# Mutating a nanobody against a bacterial cysteine methyltransferase

The target is a bacterial cysteine methyltransferase, or possibly one domain of it. The site is largely helical, mixing hydrophobic side chains with glutamates and arginines, and includes neighbouring loops.

Target sequence: MISDLKGLHEKIYETVKQIPFGKVASYGQIANIVGCTPRMVGFALASLKNNKVPWHRVINSKGTISLKEFEAMETQRLFLEREGVEFNKNGKVDFKKFGWNGDS

Starting nanobody: QWQLVESGGGLVQAGGSLRLSCTASGRLFGTLMRGWYRQTAGNEREWVAFINIGGSLRYADSVKGRFTISRDNAKNTVYLQMNSLKPEDTAVYYCARITLGSEPFSVDRYWGQGTPVTVSS

Here is the predicted structure of the unmutated complex.
């Protein structure tokens, strides 16, 4: 028997996999698609054991990286920058340019 | 095999300058970032300045405007130019290489032996 939490995580991962190369989505956007809370999305991504889900494409609704450890934050930034995503000097991504609209 | 070799540390008066160098021998496969940490007595190592493989530069707030990181890829060398030095900059400076870890949100860190810097008032 699979718990509701396991099924929820799988739905979150499947949705995150749909974010295109060079695009980002907010935790809230993923949560709306799946029918859960942004905190549940964050928890699911933190529970990943491999790099097959493009977790780096999920950022907060302010357009910034939520990770607080310098090395982890810079790793996510590097992955996004190598996909062509731009950060301004305040560490923010412009959702008009790089946001995933959820249906493409 | 490869390794990191730091040089350029020493004693300098406050307001002075020092240039640290870090040369890697061998190839640096999997490197995401290279740069510098420092460690003062009784404290954990703290990051100072890093350059990622895409060329983006990051500095700790305490050193912004005074320190400049640069690289020479042909020599496999990273430099830290330290200007306007303060006694608070006294630390052992470690050249570092950061690679992606095996799990999401994880990194592996590799260190040189460290080069001491003392800034006298």
């Amino acid at each position: 028997m699979i718990s509701d939490l396991k099924g929820l995580h799988e739905k979150i991962y499947e949705t995150v996999k749909q974010i295109p190369f060079g695009k980002v989505a907010s935790y809230g956007q993923i949560a709306n698609i799946v029918g859960c809370t942004p905190r549940m999305v964050g928890f699911a991504l933190a529970s990943l054991k491999n790099n097959k889900v493009p977790w780096h494409r999920v950022i907060n609704s302010k357009g910034t990286i939520s990770l607080k450890e310098f090395e982890a934050m810079e790793t996510q930034r590097l992955f996004l920058e190598r996909e062509g995503v731009e950060f301004n000097k305040n560490g923010k991504v412009d959702f008009k340019k790089f946001g995933w609209n959820g249906d493409s | 095999q490869w390794q990191l070799v730091e040089s350029g540390g020493g004693l300098v008066q406050a307001g002075g300058s020092l240039r640290l160098s870090c040369t890697a021998s061998g190839r640096l496969f999997g490197t995401l970032m290279r740069g510098w940490y420092r460690q003062t007595a009784g404290n954990e190592r703290e990051w100072v300045a890093f350059i990622n493989i895409g060329g983006s530069l990051r500095y700790a707030d305490s050193v912004k405007g005074r320190f400049t990181i640069s690289r020479d890829n042909a020599k496999n060398t990273v430099y830290l130019q330290m200007n306007s030095l303060k006694p608070e900059d006294t630390a052992v400076y470690y050249c570092a290489r950061i690679t992606l870890g095996s799990e999401p949100f994880s990194v592996d860190r590799y260190w040189g032996q460290g080069t001491p810097v003392t800034v006298s008032s």

No experiment underlies these structures or outcomes; both are computed predictions. Numbering runs sequentially along each chain, without an antibody scheme. Each mutant is made from, and compared with, the best design so far.

## M33R and L100I

Do M33R and L100I compromise binding?

Result: Yes, predicted binding falls. The binder's Met33, in CDR1, lies against target Glu74, and its Leu100, in CDR3, against target Phe79. The mutant cannot be placed reliably, so its contacts are unknown, and neither mutation can be blamed alone.

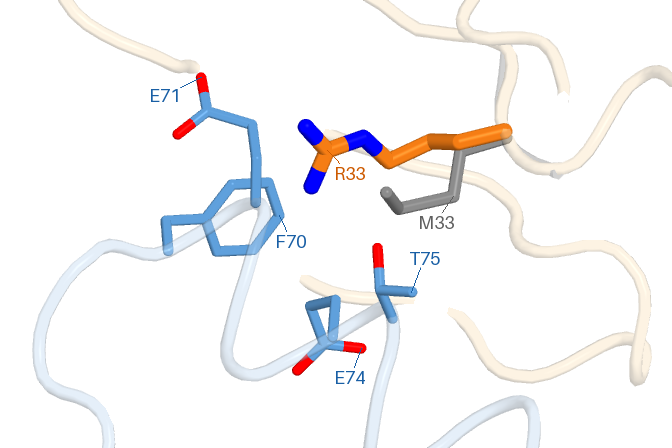
M33R overlaid on the earlier pose, with the old side chain gray, the new orange, and target Phe70, Glu71, Glu74 and Thr75 blue. Dashes in these pictures mark polar contacts in a single prediction; the description keeps to bonds found in a majority of the models.

## S56Y

What does S56Y do to affinity?

Result: It lowers predicted affinity. Binder Ser56, in CDR2, hydrogen-bonds to target Glu81. A bulky ring may be unable to preserve that bond, though the mutant's placement is too uncertain to tell.

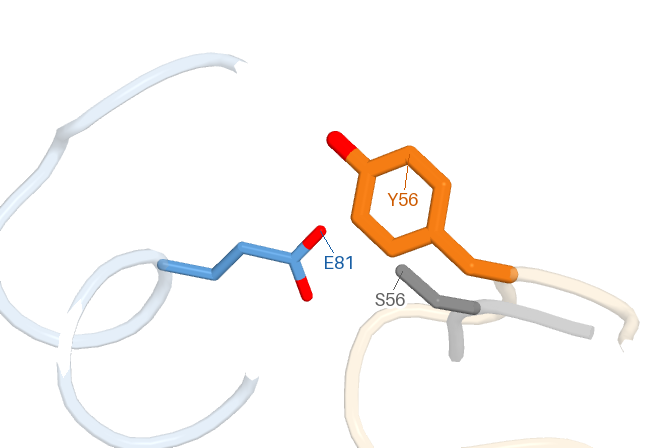
S56Y beside target Glu81.

## V107K

Should V107K be a priority when choosing binders to make?

Result: No, computed binding falls. Binder Val107, in CDR3, rests against target Glu71. Lysine could in principle pair with that acid, but no dependable model of the complex emerges.

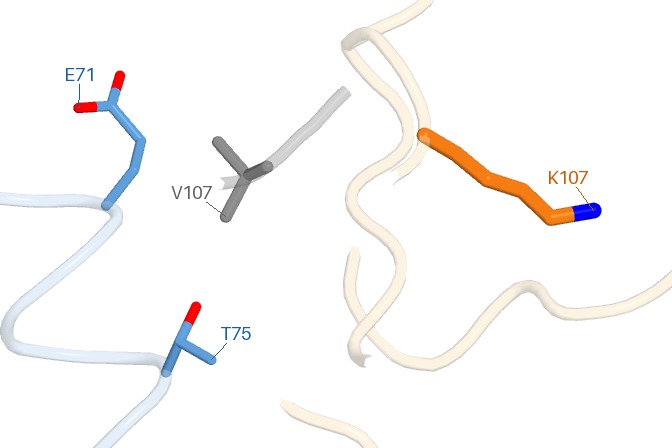
V107K overlaid on the earlier pose, with target Glu71 and Thr75.

## R58M

Is R58M an upgrade?

Result: No, it is a predicted sideways move and is not kept. Binder Arg58, in CDR2, touches target Phe70 and salt-bridges to Glu74, but sits near the target's positive Arg77. Methionine still touches Phe70 and Glu74, and binder Met33 also reaches Phe70. Less repulsion and extra packing may offset the lost bridge.

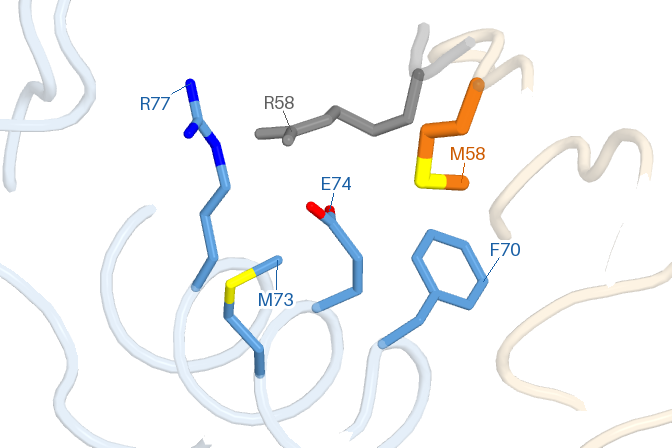
R58M with target Phe70, Met73, Glu74 and Arg77.

## S56R

Does the S56R mutant bind less well?

Result: No, it is predicted to bind better and is carried forward. Serine's hydrogen bond to target Glu81 gives way to salt bridges with both Glu74 and Glu81, which plausibly outweigh the like charge of target Arg77 alongside. The nanobody shifts: its Asn52 gains a hydrogen bond to target Glu74, while its Leu32 and Ile53 leave target Leu78.

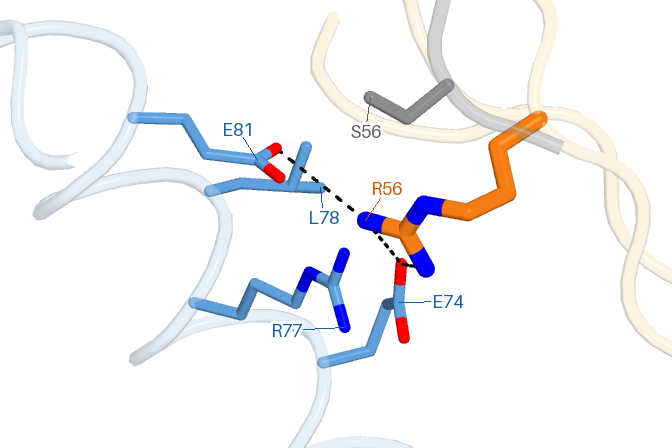
S56R with target Glu74, Arg77, Leu78 and Glu81.

## V107H

Does V107H compromise binding?

Result: Yes, modelled binding weakens. Binder Val107 now touches target Phe79. Histidine instead meets target Glu71 and Ala72, hydrogen-bonding to the Glu71 backbone and to Thr75. The binder moves, however, and its Arg56 loses the bridge to target Glu81 and its Asn52 the bond to target Glu74. These losses may exceed the gains.

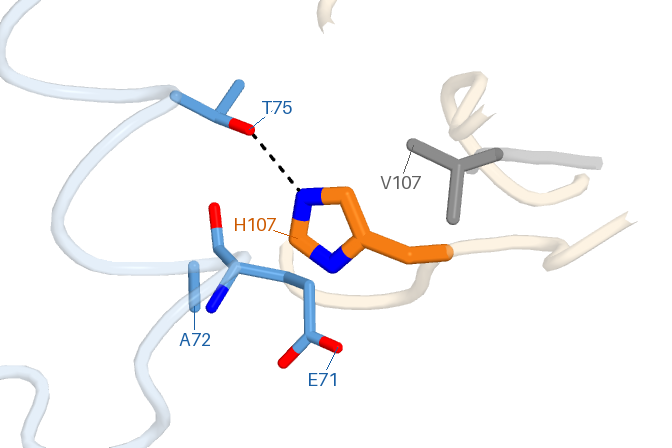
V107H with target Glu71, Ala72 and Thr75, the old binder overlaid on the new pose.

## R109K

What does R109K do to affinity?

Result: Predicted affinity is about unchanged, and Arg109 stays. At this CDR3 position, both side chains touch target Glu71 and form a salt bridge with it, suggesting that either positive group serves.

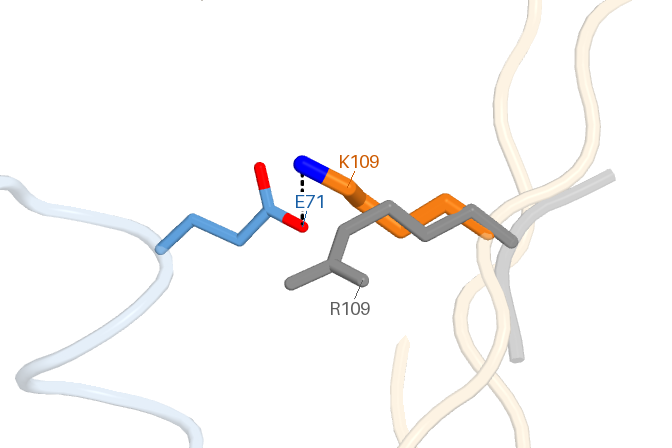
R109K beside target Glu71.

## I98L

Does I98L deserve priority?

Result: No, expected binding falls. Both isomers contact target Glu71 from CDR3, so that contact does not explain the drop. Elsewhere the binder gains some packing but loses the links from its Asn52 to target Glu74 and its Arg56 to target Glu81, suggesting an indirect effect of side-chain shape.

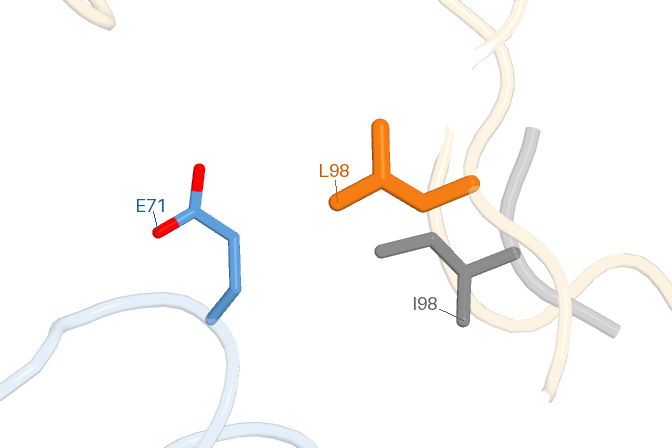
I98L beside target Glu71.

## I98F and P104R

Is I98F with P104R an upgrade?

Result: No, it is a large predicted downgrade. In the binder's CDR3, Ile98 touches target Glu71, while Pro104 has no consistent partner at this stage. The mutant finds no convincing placement. Crowding by phenylalanine is possible, but the two mutations' effects cannot be separated.

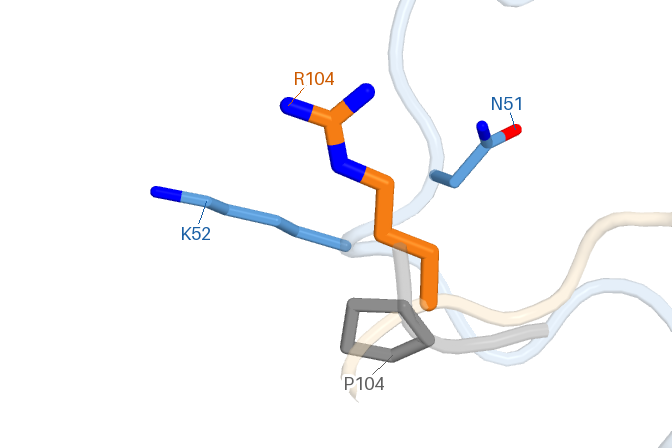
P104R with target Asn51 and Lys52.

## F105R

Does the F105R mutant bind less well?

Result: No, computed binding improves, and F105R joins S56R. Binder Phe105, in CDR3, contacts target Lys52, Val53, Pro54 and His56, with a backbone hydrogen bond to Trp55. Arginine lies along target Leu45, Ala46 and Trp55 and hydrogen-bonds to the Leu45 backbone. Its long stem and polar tip may suit this mix of hydrophobic surface and exposed backbone. The binder repositions, bringing its Leu32 onto target Thr75 and Leu78, although its Arg56 gives up target Glu81, so that bridge appears dispensable.

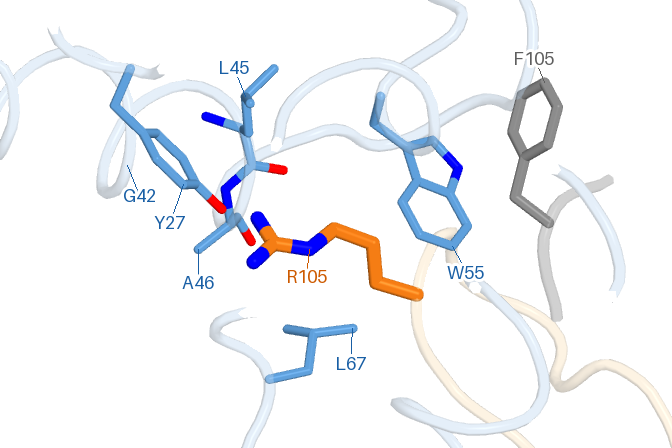
F105R with target Tyr27, Gly42, Leu45, Ala46, Trp55 and Leu67, the old binder overlaid on the new pose.

## R58Y

Does R58Y compromise binding?

Result: Yes, predicted binding drops sharply. Binder Arg58 contacts target Phe70 and pairs with Glu74, whereas the mutant has no trustworthy pose. Since neutral methionine is tolerated in an earlier design, the rigid ring is a likelier cause than lost charge alone.

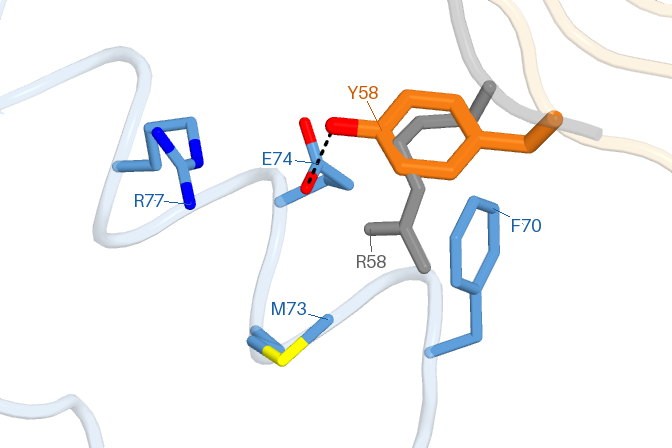
R58Y with target Phe70, Met73, Glu74 and Arg77.

## R58K

What does R58K do to affinity?

Result: It leaves modelled affinity about the same, so Arg58 stays. Lysine preserves the contact with target Phe70 and the salt bridge to Glu74, consistent with a preference for long, flexible side chains here.

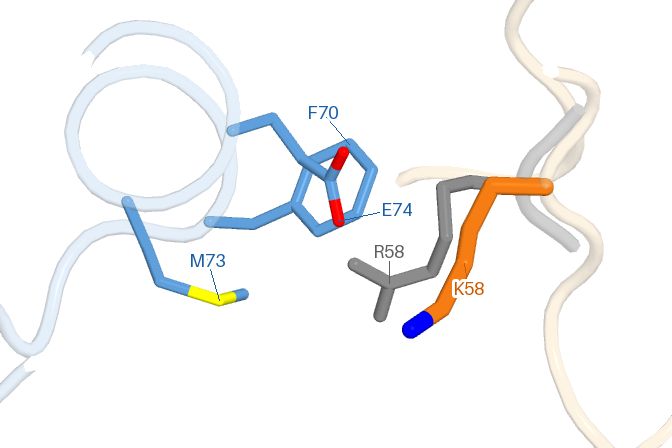
R58K with target Phe70, Met73 and Glu74.

## L100Q

Should L100Q be prioritized?

Result: Yes, predicted binding rises, and the mutation is kept. Leucine and glutamine both rest against target Phe79, so these contacts leave the gain unexplained. A later model shows binder Gln100 hydrogen-bonding to target Asn51, a possible advantage of the amide.

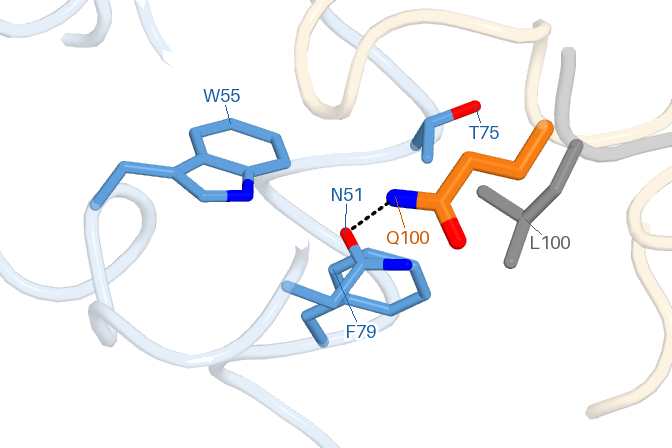
L100Q with target Asn51, Trp55, Thr75 and Phe79.

## G54L and P104M

Is G54L with P104M an upgrade?

Result: Yes, it is a predicted upgrade, and both are carried forward. Binder Gly54, in CDR2, only grazes target Leu78, whereas leucine reaches Leu78, Glu81 and Arg82. Binder Pro104 by now contacts target Leu48 through Asn51 and Trp55. Methionine retains these and adds a hydrogen bond between its backbone and that of Leu48, perhaps through the NH that proline lacks. Either mutation, or both, could supply the gain.

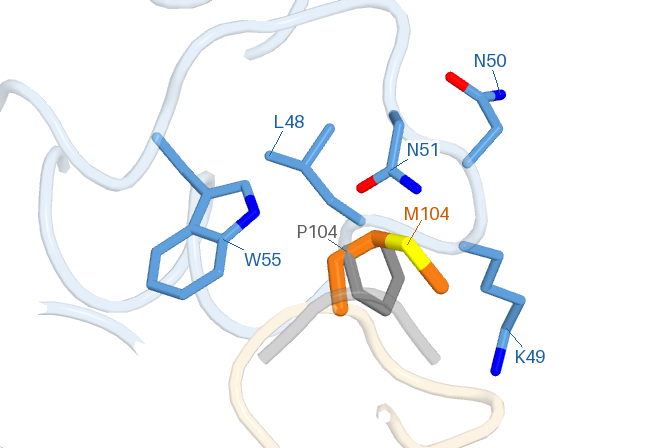
P104M with target Leu48, Lys49, Asn50, Asn51 and Trp55.

## Q100S and R109Y

Does the mutant with Q100S and R109Y bind less well?

Result: Yes, it is predicted to bind far less well. The short serine loses glutamine's hydrogen bond to target Asn51 and scarcely reaches Phe79. Tyrosine touches and hydrogen-bonds to target Glu71, but forfeits arginine's salt bridges to Glu69 and Glu71. The binder's Glu103 also loses its bridge to target Lys49, and its Met104 the backbone bond to target Leu48. CDR3 seems broadly loosened, with each mutation's share unknown.

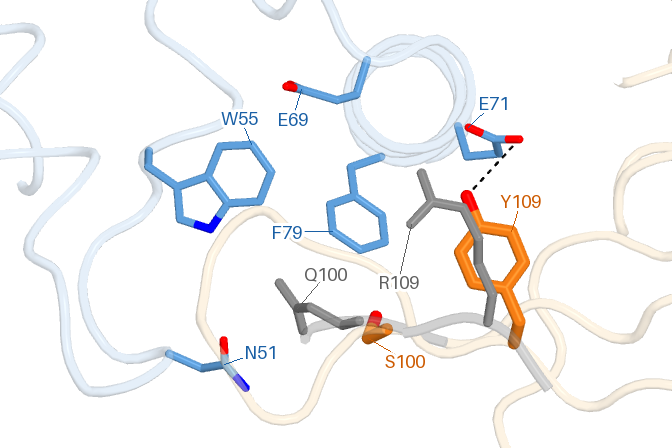
Q100S and R109Y with target Asn51, Trp55, Glu69, Glu71 and Phe79.

## M33R

Does M33R alone compromise binding?

Result: Yes, computed binding falls steeply. Binder Met33 lies against target Glu71 and Glu74, yet arginine yields no reliable complex despite its complementary charge. There may be too little room for its larger, strongly hydrated tip.

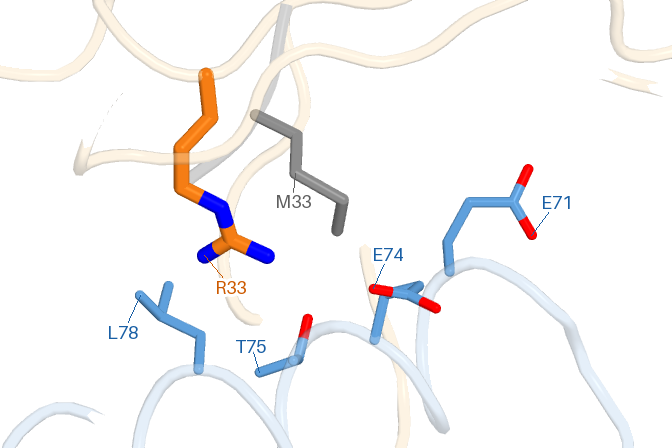
M33R overlaid on the earlier pose, with target Glu71, Glu74, Thr75 and Leu78.

## S56R, F105R, L100Q, G54L and P104M together

The best design overall carries these five mutations. It is predicted to bind far better than the starting nanobody, and its interface is modelled with confidence.

Final sequence: QWQLVESGGGLVQAGGSLRLSCTASGRLFGTLMRGWYRQTAGNEREWVAFINILGRLRYADSVKGRFTISRDNAKNTVYLQMNSLKPEDTAVYYCARITQGSEMRSVDRYWGQGTPVTVSS

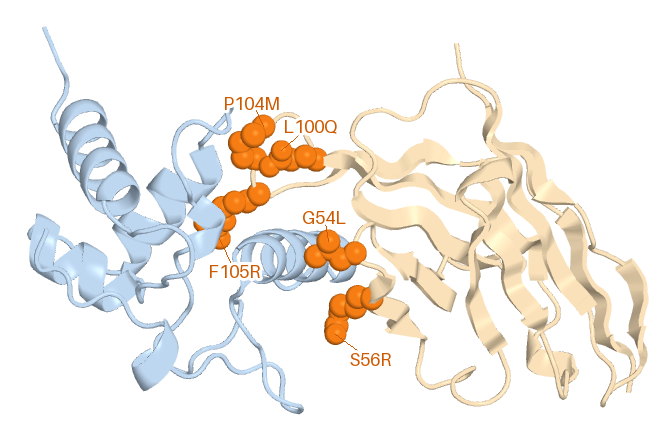
The final complex, with the target pale blue, the binder pale orange and the mutated side chains as orange spheres.

The predictions favor positive side chains at binder positions 56, facing target Glu74, and 109, facing target Glu69 and Glu71. Position 58 suits a flexible arginine, lysine or methionine against target Phe70, which the binder's Trp47 and Phe50 also contact.

In CDR3, they favor Arg105 along target Leu45, Ala46 and Trp55, and Gln100 between target Asn51 and Phe79. Binder Leu54 and Met104 are favored as a pair, covering target Leu78 and the loop from Leu48 to Asn51, respectively.

They also favor retaining binder Met33, Ile98 and Val107 around target Glu71. They disfavor tyrosine at 56 or 58, leucine at 98, histidine at 107, and the pairs I98F with P104R and Q100S with R109Y. Arginine at 33 and lysine at 107 fare poorly too, so a nearby glutamate is not reason enough to add a positive charge.